Engineer: The target is a DUF86 domain-containing protein, with this sequence: MTASRDDRLRRRLRDLQRFADDAAYTVELGAAAYLEDSSYGRVLRNNGRHIVVQVATVVEKLPPEFKAEYPDVDWVAIGRMRNLIAHHYDNVDDRLVFAALQRRIPALIERLFRDNGAS

The starting antibody Fv is: VH: QVQLVQSGAEVKKPGASVKVSCKASGYTYIRLGFNWVRQAPGQGLEWMGWIAPRFGSADYAQKVQGRVTMTADTSTSTAYMDLRSLRSDDTAVYYCARARRYYFFGPLEVWGQGTTVTVSS VL: DIVMTQTPLSLSVTPGQPASISCKSSQSFEDDFVGTFVYWYLQKPGQPPQLLIYEASKRASGVPDRFSGSGSGTDFTLKISRVEAEDVGIYYCMQQLVIPATFGQGTKVEIK

Analyst: All structures and outcomes here are predicted rather than measured.

Engineer: Numbering sequentially along each chain, with H: for heavy, L: for light and no prefix for the target, what does L:glutamine 96 to lysine do in round one?

Analyst: L:Gln96, in CDR-L3, just grazes Arg103. The mutation comes out behind in the prediction, and the variant has no reliable placement on the target. A positive lysine probably sits poorly beside a positive arginine.

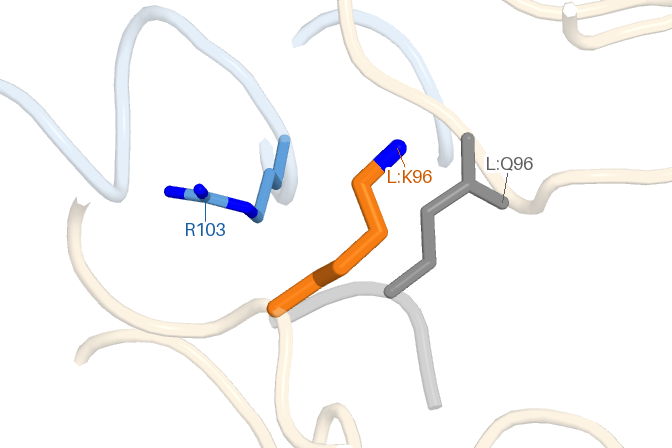
L:glutamine 96 to lysine near Arg103, with the old side chain gray, the new one orange and the target's residues blue. Only one of the repeated predictions is pictured each time, with dashes for its possible hydrogen bonds; the description keeps to bonds found in a majority of the models.

Engineer: What about L:valine 34 to tyrosine in round two?

Analyst: L:Val34, in CDR-L1, rests against Leu96 and Ala99. Predicted binding is about level, so the parent sequence stays. Tyrosine keeps the Leu96 contact but not the one with Ala99, and its larger ring seems to add nothing.

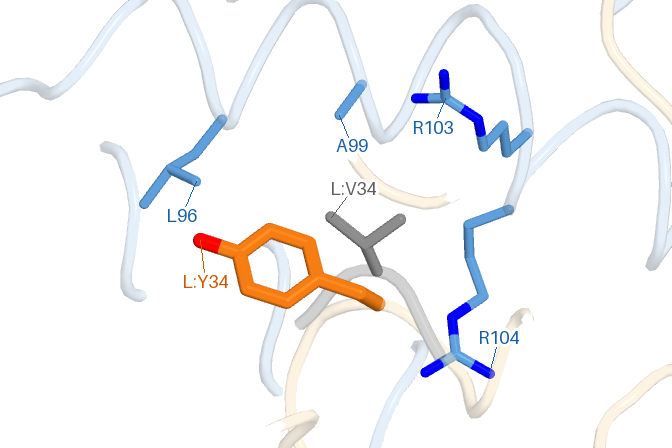
L:valine 34 to tyrosine, with Leu96, Ala99, Arg103 and Arg104.

Engineer: Round three is H:arginine 101 to isoleucine. How does it fare?

Analyst: H:Arg101, in CDR-H3, only brushes Glu110, Phe113 and Ser119. The variant scores about even with the parent sequence and is not kept. Isoleucine grazes Glu110, while H:Ser57 gains a hydrogen bond to the Leu29 backbone and L:Phe33 reaches Val97. Those gains may offset whatever the arginine supplies.

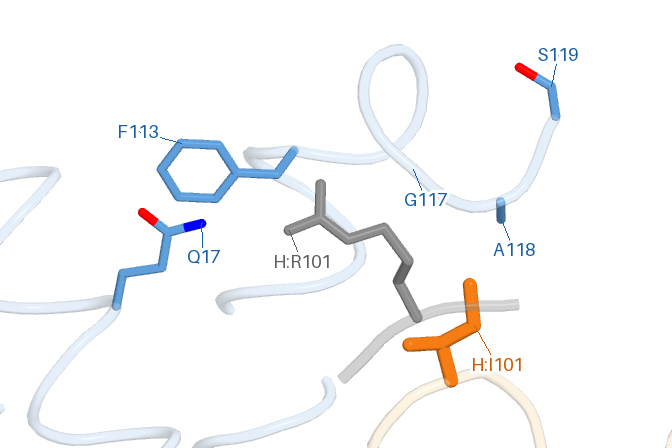
H:arginine 101 to isoleucine, with Gln17, Phe113 and Gly117 through Ser119.

Engineer: And round four, H:arginine 54 to tryptophan?

Analyst: H:Arg54, in CDR-H2, lies against Tyr25 and Glu28. Predicted binding is much weaker, and no dependable complex emerges. The rigid, bulky ring may fit badly where a flexible, positive side chain complements the acidic Glu28.

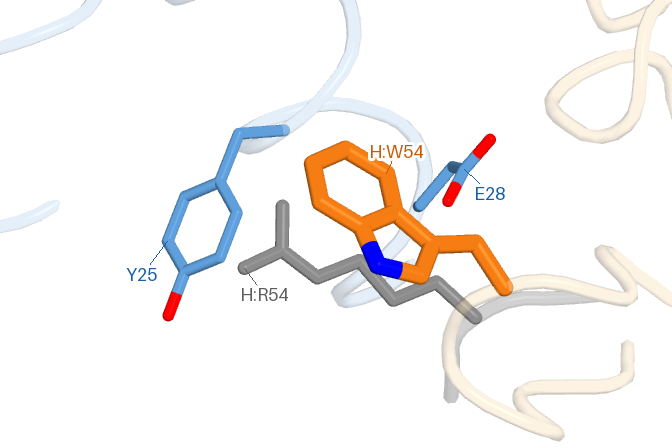
H:arginine 54 to tryptophan, with Tyr25 and Glu28.

Engineer: Round five combines L:aspartate 31 to asparagine, L:valine 34 to glycine, L:phenylalanine 37 to methionine and L:glutamine 96 to aspartate. What happens?

Analyst: In CDR-L1, L:Asp31 contacts Leu96, L:Val34 contacts Leu96 and Ala99, and L:Phe37 leans on Arg103, which L:Gln96 grazes from CDR-L3. The combination comes out ahead in the prediction and becomes the parent sequence.

L:Asp96 now forms a salt bridge with Arg103. L:Asn31 and L:Met37 keep their predecessors' partners, while L:Gly34 makes only glancing contacts. Elsewhere, L:Asp32 gains Leu84, L:Phe33 gains Ile85 and Val97, and H:Arg31 loses its packing against Glu28. The new charge pair is a plausible reason, especially given the lysine result at that position, but no single mutation can take the credit.

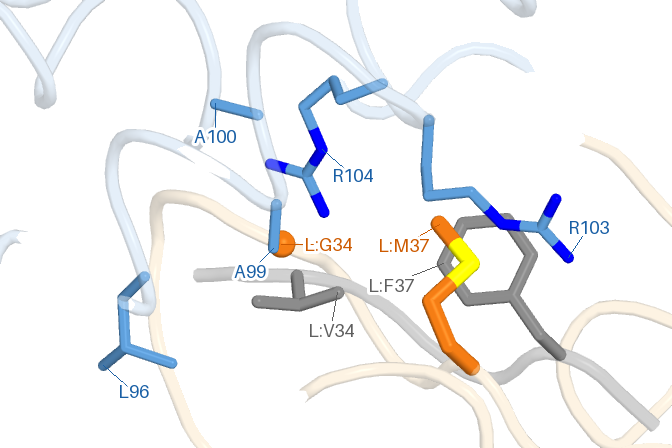
L:valine 34 to glycine and L:phenylalanine 37 to methionine, with Leu96, Ala99, Ala100, Arg103 and Arg104.

Engineer: What does H:leucine 32 to glutamine do in round six?

Analyst: H:Leu32, in CDR-H1, has no consistent contact with the target. The mutation is computed to be strongly favorable and is carried forward. Glutamine has no lasting target contact either, but H:Arg100 now lies against Glu110 and forms a salt bridge with it, despite coming near the positive Arg114. L:Asp32 loses Leu84. The benefit is probably indirect, perhaps through a shift in how CDR-H3 sits.

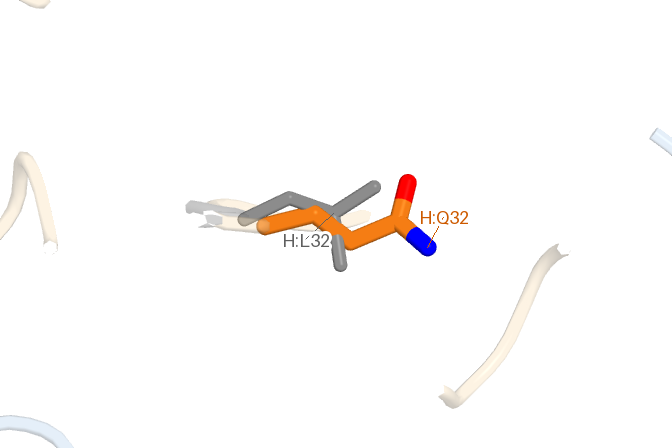
H:leucine 32 to glutamine, with no target residue near enough to draw.

Engineer: How about round seven, H:arginine 54 to tyrosine?

Analyst: In this parent sequence, H:Arg54 contacts Tyr25 and Glu28 and also forms a salt bridge with the latter. The variant scores far below it, with no trustworthy binding arrangement. Like tryptophan, tyrosine offers a ring but no positive charge, which likely leaves Glu28 without a suitable partner.

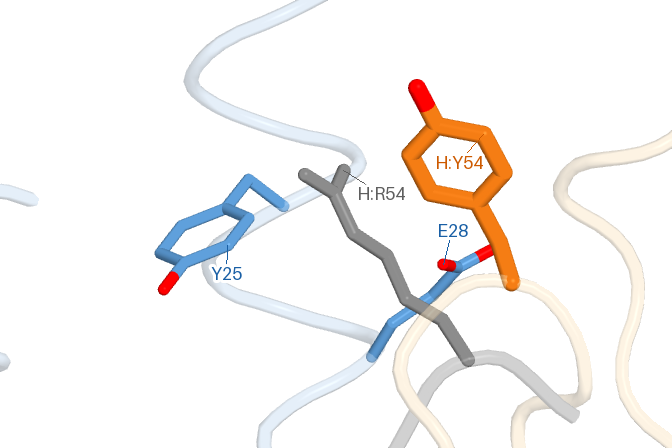
H:arginine 54 to tyrosine, with Tyr25 and Glu28.

Engineer: Round eight brings H:alanine 52 to serine, H:arginine 101 to lysine, H:phenylalanine 104 to glutamine and L:glycine 35 to lysine. What is the result?

Analyst: H:Ala52 sits against Glu28, and H:Phe104, in CDR-H3, covers Ala24, Val27, Glu28 and Pro106. H:Arg101 skims Glu110, Asn116 and Gly117, and L:Gly35 skims Arg104. The set comes out far behind in the prediction, and its placement is too uncertain to read contacts from. Removing a ring from a largely nonpolar patch could be costly, as could putting lysine near Arg104, but the effects cannot be separated.

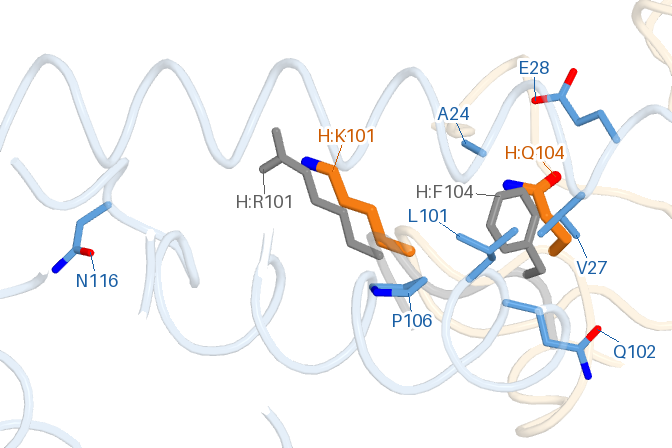
H:phenylalanine 104 to glutamine and H:arginine 101 to lysine, with target residues including Ala24, Val27, Glu28, Pro106 and Asn116.

Engineer: And H:arginine 101 to glutamine in round nine?

Analyst: The arginine has just those light contacts with Glu110, Asn116 and Gly117. Predicted binding is much weaker. Glutamine still grazes Glu110, and hydrogen bonds involving backbone appear between H:Ser57 and Leu29 and between L:Phe33 and Arg104, but H:Arg100 loses its packing against Glu110. A disturbed loop is possible, though the contacts do not explain so large a drop, and isoleucine is tolerated in the starting sequence.

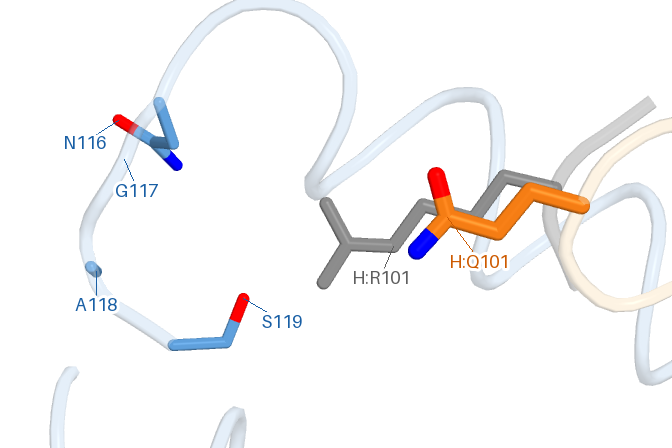
H:arginine 101 to glutamine, with Asn116 through Ser119.

Engineer: Round ten changes H:phenylalanine 105 to aspartate. How does that go?

Analyst: H:Phe105, in CDR-H3, lies against Gln102 and Arg103. The mutation is computed to be strongly unfavorable. Aspartate keeps Arg103 and forms a salt bridge with it, but gives up Gln102. H:Arg54 loses Tyr25, and H:Arg100 loses both its packing and its salt bridge with Glu110. L:Phe33 gains a backbone hydrogen bond to Arg104, and L:Leu97 reaches Leu96. Apparently a new charge pair cannot replace the ring, which may also help seat the heavy chain.

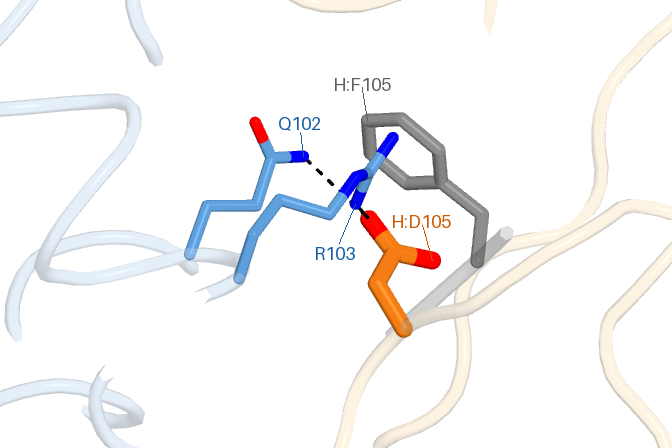
H:phenylalanine 105 to aspartate, with Gln102 and Arg103.

Engineer: What about H:arginine 101 to glycine in round eleven?

Analyst: Again the arginine only skims Glu110, Asn116 and Gly117. This variant scores below the parent sequence. Glycine stays marginally in touch with Glu110, and new backbone hydrogen bonds link H:Tyr102 to Glu110 and L:Leu97 to Arg103. The contacts do not account for the decline; in this background, arginine may support the loop's shape better than glycine or glutamine.

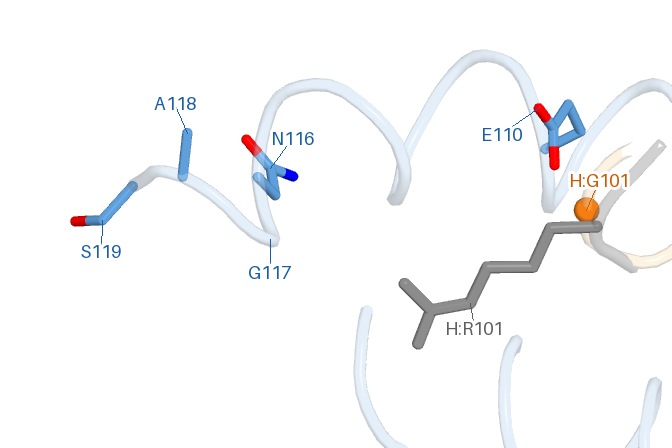
H:arginine 101 to glycine, with Glu110 and Asn116 through Ser119.

Engineer: Round twelve is H:arginine 54 to glutamine. What follows?

Analyst: The arginine rests on Tyr25 and pairs with Glu28. With glutamine, predicted binding is far weaker and the complex is not reliably placed. Since a flexible, neutral side chain fares badly just as the rings do, bulk alone is an unlikely cause. The shared loss is arginine's long reach with a positive charge.

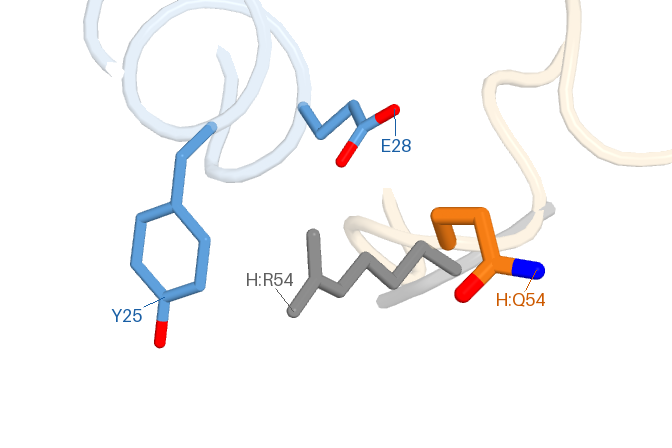
H:arginine 54 to glutamine, overlaid on the parent sequence's pose, with Tyr25 and Glu28.

Engineer: And round thirteen, L:glycine 34 to valine?

Analyst: L:Gly34 now only brushes Arg103 and Arg104. The mutation, which restores the starting residue, scores above the parent sequence and is kept. Valine here settles against Arg103 instead of Leu96 and Ala99. Its compact side chain probably adds packing that glycine cannot, which suggests round five's gain comes from among its other mutations.

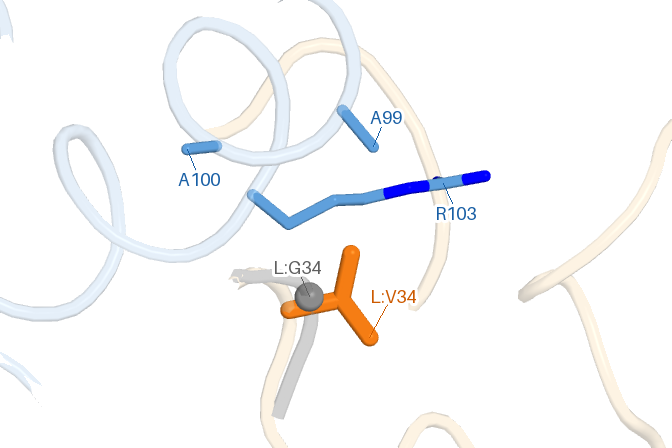
L:glycine 34 to valine, with Ala99, Ala100 and Arg103.

Engineer: Round fourteen combines H:alanine 52 to serine, H:tyrosine 103 to glutamine, L:aspartate 32 to serine and L:tyrosine 54 to phenylalanine. How does it compare?

Analyst: H:Ala52 contacts Glu28, and H:Tyr103 contacts Ala107 and Glu110. L:Asp32 sits against Ala77 and Arg80, with a salt bridge to Arg80 and a backbone hydrogen bond to Arg104. L:Tyr54, in the framework, grazes Glu110 and Arg114. The set falls far behind in the prediction, leaving no credible pose. Losing the Arg80 salt bridge or the H:Tyr103 ring could be responsible. H:Ser52 also appears in round eight, but is never tested alone.

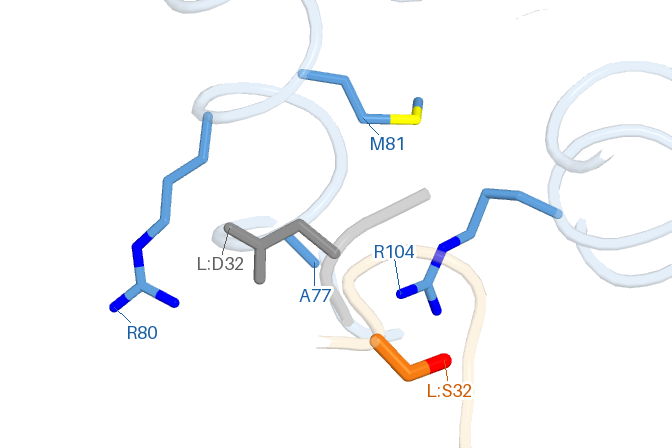
L:aspartate 32 to serine, overlaid on the parent sequence's pose, with Ala77, Arg80, Met81 and Arg104.

Engineer: Which design is best overall?

Analyst: The one from round thirteen, which scores far above the start and has a confidently predicted interface. It carries H:Gln32, L:Asn31, L:Met37 and L:Asp96: VH: QVQLVQSGAEVKKPGASVKVSCKASGYTYIRQGFNWVRQAPGQGLEWMGWIAPRFGSADYAQKVQGRVTMTADTSTSTAYMDLRSLRSDDTAVYYCARARRYYFFGPLEVWGQGTTVTVSS VL: DIVMTQTPLSLSVTPGQPASISCKSSQSFENDFVGTMVYWYLQKPGQPPQLLIYEASKRASGVPDRFSGSGSGTDFTLKISRVEAEDVGIYYCMQDLVIPATFGQGTKVEIK

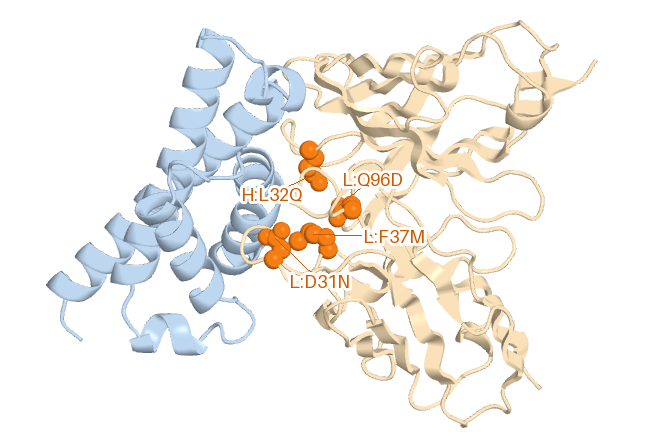
The final complex, with the target pale blue, the binder pale orange and side chains that differ from the start as orange spheres.

Engineer: What does this target want from a binder?

Analyst: The predictions favor complementary charges around aromatic packing. On the heavy chain, arginines meet acids: H:Arg54 with Glu28, H:Arg100 with Glu110 and H:Arg31 with Asp21. On the light chain, aspartates meet arginines: L:Asp96 with Arg103 and L:Asp32 with Arg80.

H:Tyr102 through H:Phe105 lay rings across the target's helices, L:Phe33 covers the nonpolar patch around Met81, Leu84 and Leu96, and the nonpolar L:Val34 and L:Met37 rest against Arg103. Single mutations support H:Arg54, H:Phe105 and L:Val34, along with H:Gln32 and, in the later background, H:Arg101, which both seem to act indirectly. The rest is inferred from contacts or combined mutations.

The predictions disfavor neutral replacements for H:Arg54, lysine at L:96, and trading the H:Phe105 ring for aspartate, even though that creates a salt bridge.